# A minibinder for a RelE-like toxin

The binder covered an exposed strand of the target, the helices that follow it, and a largely hydrophobic patch beside its C-terminal helix. The target was a bacterial RelE-like cytotoxic translational repressor from a toxin-antitoxin system.

Target: MAYTSTVKYAPMSLVEMPEFTERAEELLSEEQCYELLTHIAQNPECGDVMPGTGGVRKLRWALAGKGKRGGARVIYYYHDRHMPILLITMYPKSAKRDLSQAEKNELKKLMPVLVTTYKSRRRGER

Starting binder: MAEVLIYFKLKGEKYVVNYNTREIKPVDDDSEWVPASEVFGPDDREIVDEALETAEIFIEAYLKKFPDLRKRIVFPKEPPQ

Here is the predicted structure of the unmutated complex.
């Protein structure tokens, strides 16, 4: 519950990229996805930073209602309070142990571009 | 059929907008999707427009690095002339 009266939540917005949307629809009910997104929005640093990715995080998430044998990994990016959280992908524990080195390298290249582009577009409006 | 969803809060309520269809709904189980352009007054529409622009920025940055996603994303139609 770490918040002040003026900042009730971490970033107010989350953006689901298409792969996340597809995987979440396969793995979660709408209500379960809602619970996941609310958790991340309230605790944006809850996932562990994955080395070599430029700050992308991996969160372990239990798939309640499917028994405790089911778990998932949520891959997302949180930069700071001024930029929405990017939900990159999701996969069941059984399907994948971790991102490949190639995937991590691509994320490492992508994140600075995303941050720079987002901040330039917002400042360039003025 | 790759969809991009943006979640945001407006006046204490949580909403989700679908970038591909430009439809919006409150985040709950029973609400119907409605066109975002028809729901909010001018001040509230600015917040929705910002959410949609955020999605566009992320998509553009992503496609520079992962161009194959372009084949999977349904883009909004061009504005009318």
């Amino acid at each position: 519950m770490a918040y002040t009266s003026t900042v009730k939540y971490a970033p107010m917005s989350l953006v689901e990229m298409p792969e996340f949307t597809e995987r979440a629809e396969e793995l979660l009910s709408e209500e379960q996805c809602y619970e996941l997104l609310t958790h991340i929005a309230q605790n944006p640093e809850c996932g562990d930073v994955m080395p070599g990715t430029g700050g992308v995080r991996k969160l372990r998430w239990a798939l309640a209602g499917k028994g405790k044998r089911g778990g998932a990994r949520v891959i997302y990016y949180y930069h700071d309070r001024h930029m929405p959280i990017l939900l990159i992908t999701m996969y069941p524990k059984s399907a994948k142990r971790d991102l490949s080195q190639a995937e991590k390298n691509e994320l490492k290249k992508l994140m600075p571009v995303l941050v720079t582009t987002y901040k330039s577009r917002r400042r360039g409006e003025r | 059929m790759a969809e991009v969803l943006i979640y945001f809060k407006l006046k204490g309520e949580k909403y989700v907008v679908n970038y591909n269809t430009r439809e919006i709904k409150p985040v709950d189980d029973d609400s119907e999707w409605v066109p975002a352009s028809e729901v909010f007054g001018p001040d509230d529409r600015e917040i929705v427009d910002e959410a949609l622009e955020t999605a566009e920025i992320f998509i553009e940055a992503y496609l520079k690095k992962f161009p194959d996603l372009r084949k999977r994303i349904v883009f909004p139609k061009e504005p009318p002339q």

All structures and effects came from comparing computer predictions, and none was measured. Each variant was built on and compared with the baseline, the best design up to that point.

## L5R, F8P, I57N and F66M

These replacements were predicted to be severely damaging, leaving no reliable pose. The binder's Leu5 had paired its backbone with the target's Glu16, while Ile57 and Phe66 had rested on the target's C-terminal helix. Polar substitutes may have spoiled that packing, and proline may have disrupted the binder's first strand.

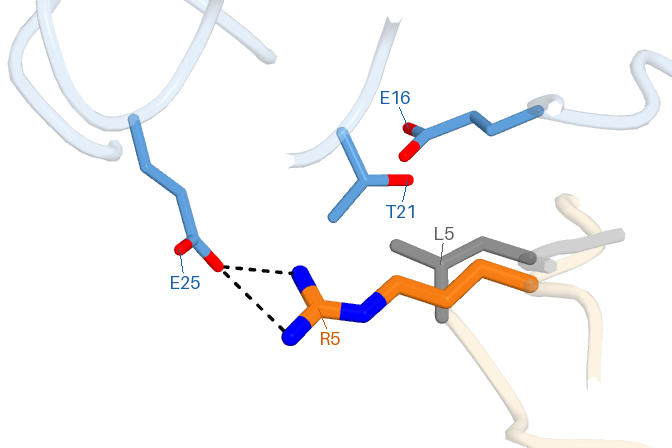
L5R near target Glu16, Thr21 and Glu25, with the old side chain gray, the new one orange and target residues blue. Here and below, any dashes link polar atoms that lie close in one sampled model; the text goes by what most predictions agree on, which may be fewer bonds.

## M1Q and A2G

Predicted affinity was much higher, and this variant became the baseline. In the binder's N-terminal loop, Gln1 grazed target Glu22, Gly2 lay more loosely against target Pro18 than alanine had, and Val4 gained target Met17. Such small changes did not explain so large an effect.

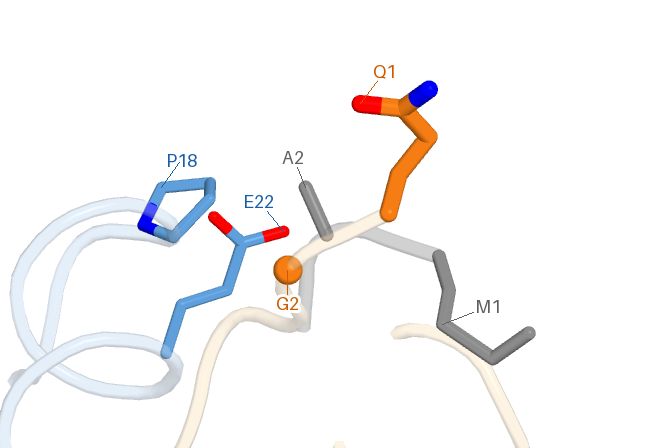
A2G and M1Q beside target Pro18 and Glu22.

## K25Y and E60Q

The predicted effect was strongly negative, with no dependable pose. Lys25, on the binder's third strand, had formed a salt bridge with target Glu30, whereas Glu60 had only brushed target Arg121. Losing the salt bridge was a plausible cause, though it was not isolated.

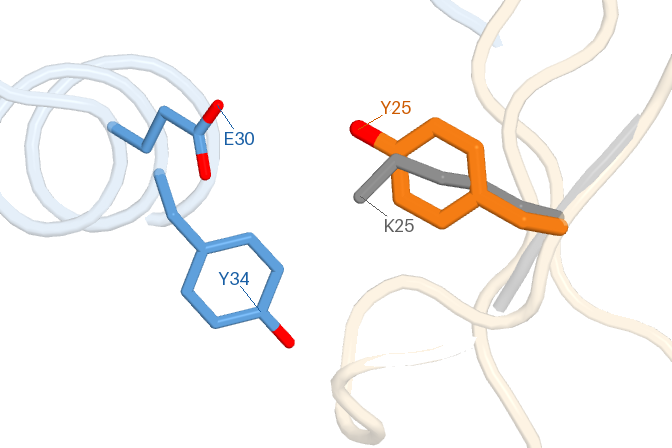
K25Y with target Glu30 and Tyr34.

## E3D

Shortening this acidic loop residue was predicted to boost binding, and it was carried forward. Asp3 kept the backbone hydrogen bond to target Thr21. Binder Gly2 gained a backbone bond with target Pro18 as Val4 lost target Met17, suggesting that the loop had settled differently.

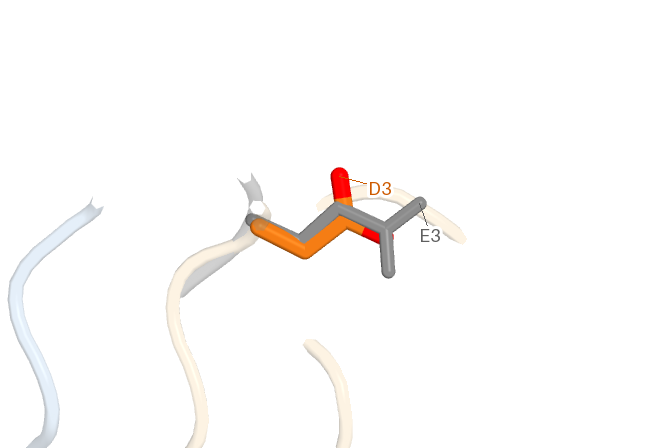
E3D, with no target residue close enough to draw.

## T54I and Y62M

Predicted affinity was lower with this pair in the binder's first helix. Ile54 added target Tyr118 to the existing Pro84 contact, and Met62 kept tyrosine's partners, target Met17 and Leu110. The visible losses lay elsewhere: binder Lys14 to target Thr38, and binder Phe75 to target Tyr91.

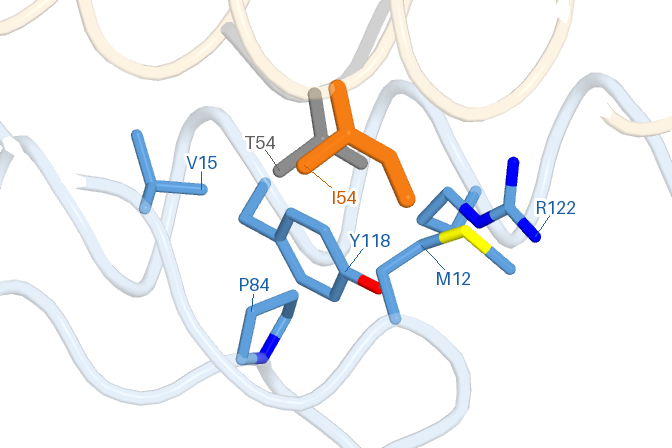
T54I among target Val15, Pro84, Tyr118 and Arg122.

## K9Y, I47W, A61W and K65M

This set was predicted to diminish binding sharply, and the binder adopted a different pose. Binder Tyr9 paired with target Leu14, previously the partner of binder Tyr7. Where Ala61 had touched target Leu114, tryptophan met Ile88, Glu106, Leu107 and Leu110. The added bulk may not have fitted the original arrangement.

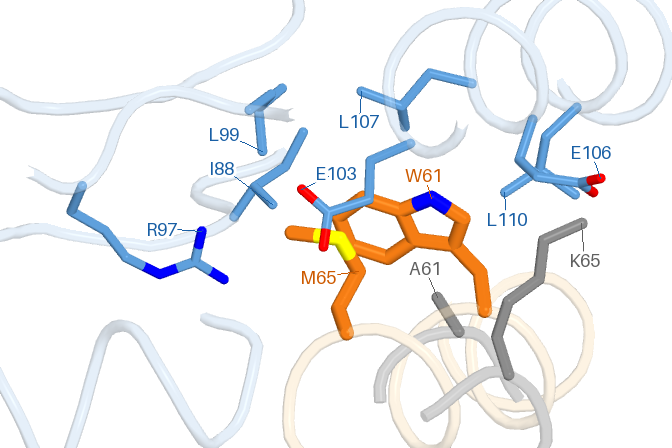
A61W and K65M near target Ile88, Glu103, Leu107 and Leu110, with the old binder laid onto the new pose.

## K9P

Proline in the binder's first strand had a negative predicted effect. It touched target Met12 and Ser13 as well as lysine's partner, Pro11, but the pose shifted. Despite new hydrogen bonds elsewhere, binder residues 2 to 4 lost their hold on target Pro18 and Thr21, which probably outweighed the gains.

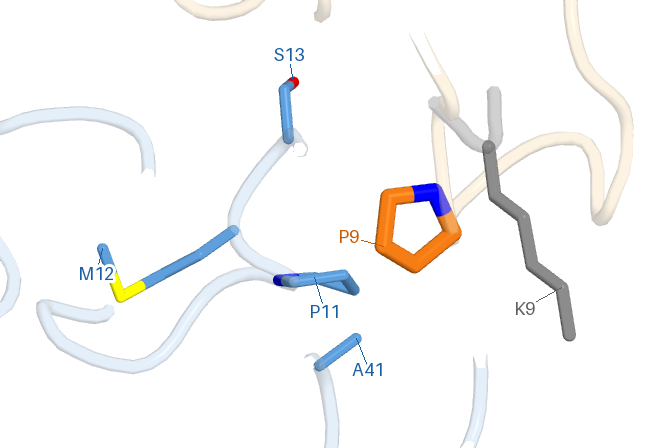
K9P by target Pro11, Met12 and Ser13, with the old binder laid onto the new pose.

## D3L, K9Y, E50Q and I59Y

Predicted affinity was far lower. Binder Tyr9 again paired with target Leu14, suggesting that the strand had slipped out of register. Gln50 and Tyr59 found new target contacts, but the binder's N-terminal backbone bonds to target Pro18 and Thr21 disappeared.

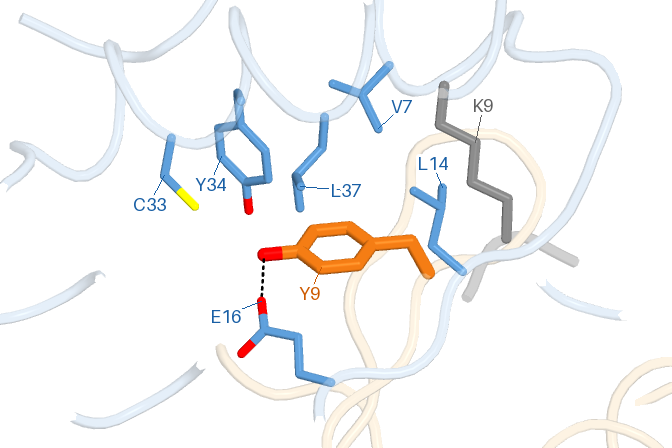
K9Y near target Leu14, Glu16 and Leu37, with the old binder laid onto the new pose.

## T54I

Alone, this replacement was predicted to be tolerated, with no clear gain. Isoleucine again touched target Pro84 and Tyr118. The earlier decline with Y62M therefore probably came from the methionine or from the combination.

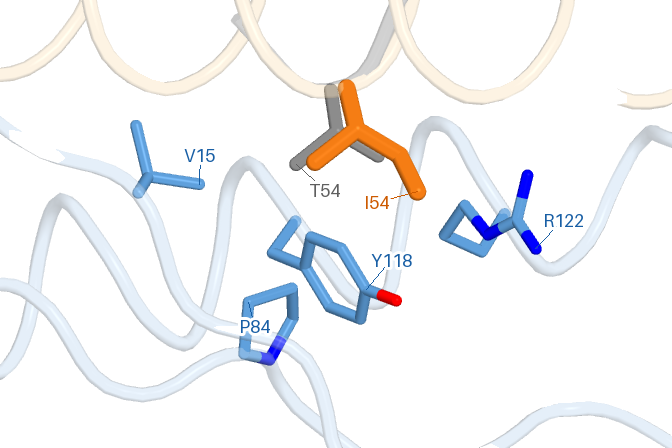
T54I with target Val15, Pro84, Tyr118 and Arg122.

## D3L, V27N, D29N and I73R

These loop replacements were predicted to be highly damaging, and no trustworthy pose emerged. Binder Val27 had lain against target Tyr34, and Ile73 against target Glu103 and Leu107. Polar side chains may have suited those spots poorly, offsetting any benefit from removing Asp29's charge near target Glu30 and Glu31.

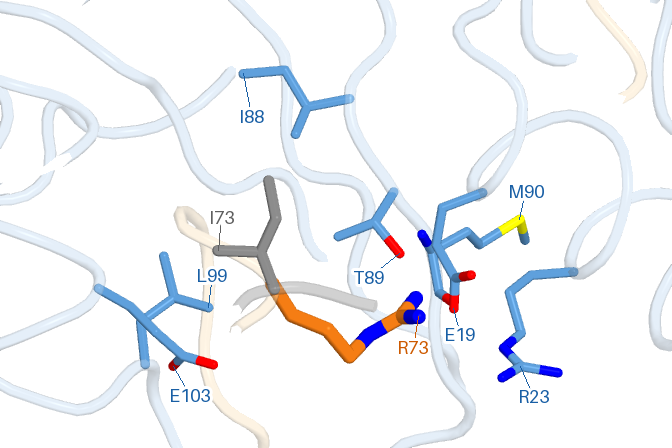
I73R near target Glu19, Arg23 and Glu103, with the variant laid onto the earlier pose.

## D29P, E53Y, A61V and Y62M

The combination was predicted to be advantageous and became the baseline. Pro29 removed a negative charge beside target Glu30 and Glu31 and nestled against both and Tyr34. Tyr53 traded a salt bridge with target Arg121 for packing and a hydrogen bond to its backbone.

Val61 reached target Val113 and Thr117 in addition to Leu114, and Met62 added Leu86 and Met111. Less repulsion and fuller hydrophobic packing could both have helped. Because Y62M had also appeared in an unfavorable variant, its value may have depended on its neighbors.

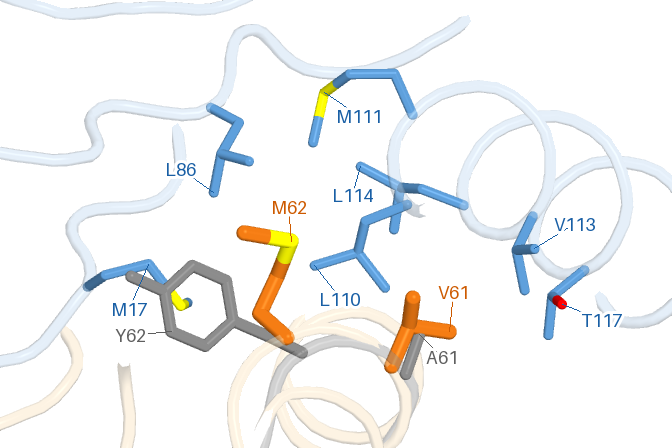
Y62M and A61V against target Met17, Leu86, Leu110, Met111, Val113, Leu114 and Thr117.

## K14N, E46A, K64M and R72Y

Predicted affinity was essentially unchanged. The first three binder positions had little or no target contact. Tyr72 gave up arginine's salt bridge with target Glu103 but also escaped repulsion from target Arg97, so the two effects may have cancelled.

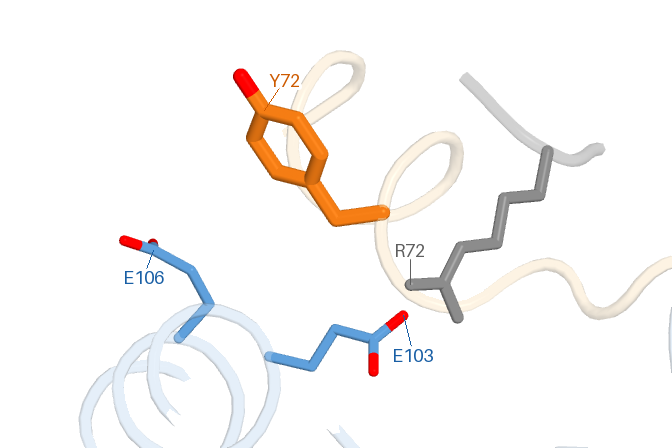
R72Y beside target Glu103 and Glu106, with the old binder laid onto the new pose.

## K9R, V27A, P29A and R72H

The predicted effect was heavily negative, and the binder could not be placed reliably. Binder Val27 and Pro29 had both leaned on target Tyr34, so two alanines may have left that ring poorly covered. The replacements at Lys9 and Arg72 could also have contributed.

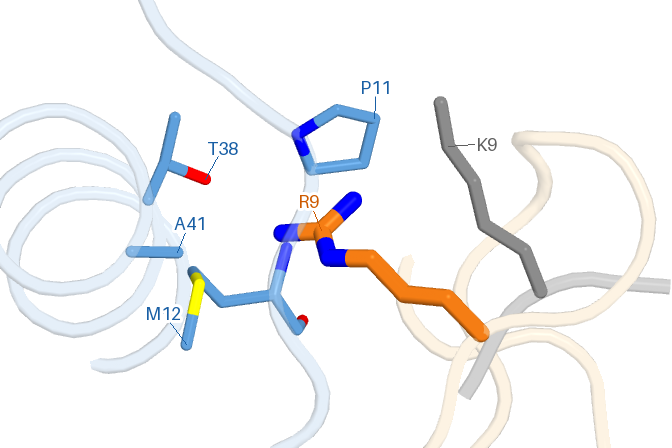
K9R near target Pro11, Met12 and Thr38, with the variant laid onto the earlier pose.

## K9P and E50D

This pair was predicted to diminish binding. Binder Asp50 gained a hydrogen bond to target Tyr118 and a salt bridge with Arg122. As with K9P alone, however, the pose shifted and the binder's N-terminal loop lost its bonds to target Pro18 and Thr21.

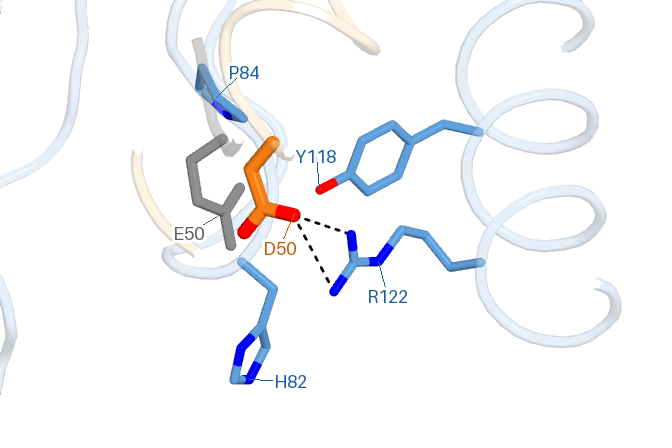
E50D among target Pro84, Tyr118 and Arg122, with the old binder laid onto the new pose.

## K9P and T54I

Predicted affinity fell steeply. Binder Ile54 spread from target Pro84 onto Met83, Leu86 and Tyr118, but the same shift and N-terminal losses recurred. Proline was the likely driver, although the contacts did not explain why this drop was larger.

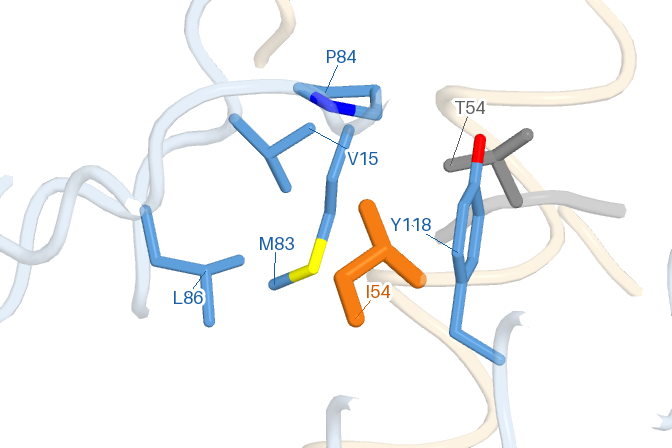
T54I against target Met83, Pro84, Leu86 and Tyr118.

## T54I and I59V

Both replacements together were predicted to be tolerated, leaving the baseline in place. Binder Ile54 added target Tyr118 and Arg122, while Tyr53 lost its hydrogen bond to target Arg121. Position 59 had no steady target contact before or after.

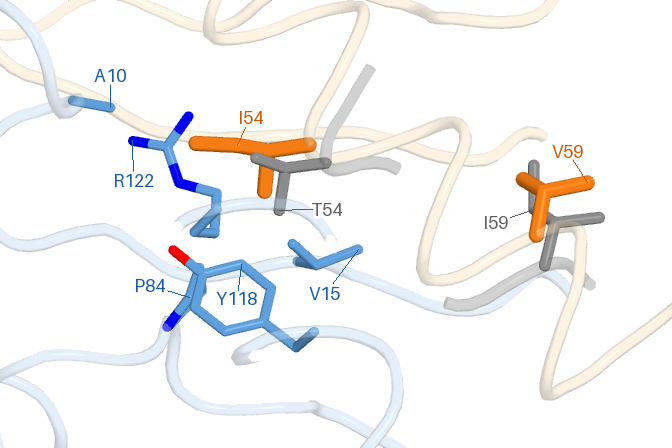
The T54I and I59V variant near target Pro84, Tyr118 and Arg122.

## G2A, K25R, I57V and R72K

Though chemically conservative, these replacements were predicted to be very damaging. Binder Ala2 touched target Pro18 without glycine's backbone bond. Arg25 kept the salt bridge with target Glu30 but lost the hydrogen bond to Tyr34, and binder Tyr7 also lost that ring. Val57 kept its partners, and Lys72 switched from target Glu103 to Glu106. Several small losses may have accumulated.

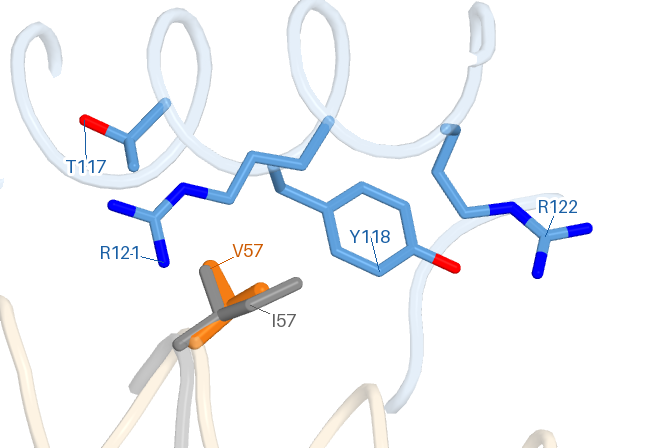
I57V against target Thr117, Tyr118 and Arg121.

## T54I and K64L

The predicted effect was neutral. Binder Ile54 exchanged target Pro84 for Tyr118 and Arg122, while position 64 made no lasting target contact. Once more, extra hydrophobicity at position 54 brought no evident benefit.

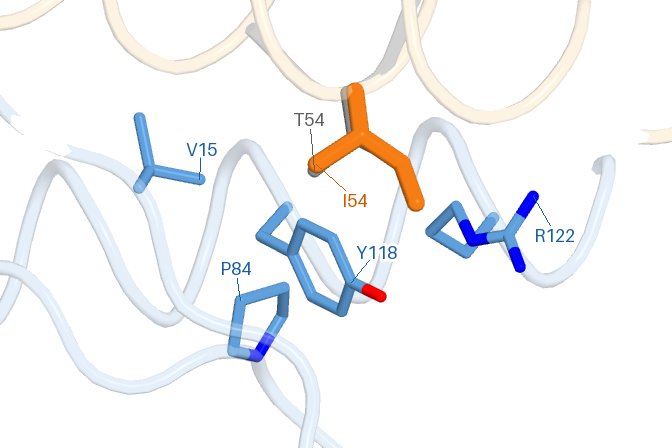
T54I near target Val15, Pro84, Tyr118 and Arg122.

## The final design

The best design carried M1Q, A2G, E3D, D29P, E53Y, A61V and Y62M. Its interface was confidently modelled, and its predicted affinity was far higher than that of the starting binder.

Final binder: QGDVLIYFKLKGEKYVVNYNTREIKPVDPDSEWVPASEVFGPDDREIVDEALYTAEIFIEVMLKKFPDLRKRIVFPKEPPQ

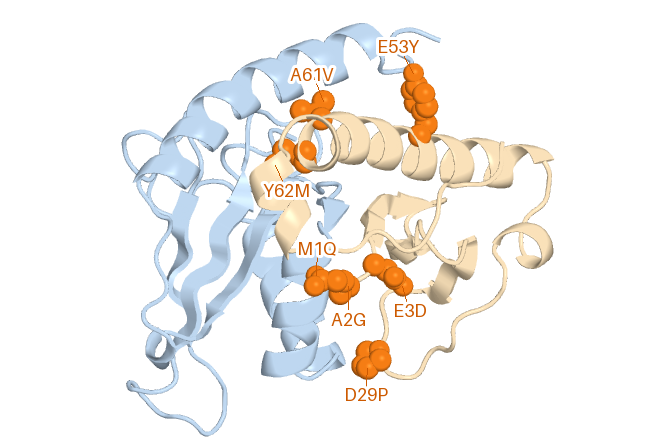
The final complex, with the target pale blue, the binder pale orange and side chains that differ from the start as orange spheres.

## What this target wanted from a binder

The predictions favored a strand held in register, with binder Leu5 and Tyr7 paired to target Glu16 and Leu14. Next to it, binder Gly2 and the short, acidic Asp3 made backbone bonds to target Pro18 and Thr21. Every variant that replaced binder Lys9 fared worse, and proline or tyrosine there accompanied a displaced pose.

Around target Glu30, Glu31 and Tyr34, the favored arrangement was a positive Lys25 with nonpolar Val27 and Pro29. The hydrophobic patch took binder Ile57, Phe58, Val61 and Met62, with Tyr53 and Glu60 at target Arg121, although most of these preferences were never isolated. Binder position 54 accepted threonine or isoleucine, and positions 46 and 64 appeared permissive.

The predictions argued against proline in the pairing strand and, more tentatively, against tryptophan at binder position 61, an acid at 29, and smaller or polar residues at 27 and 57.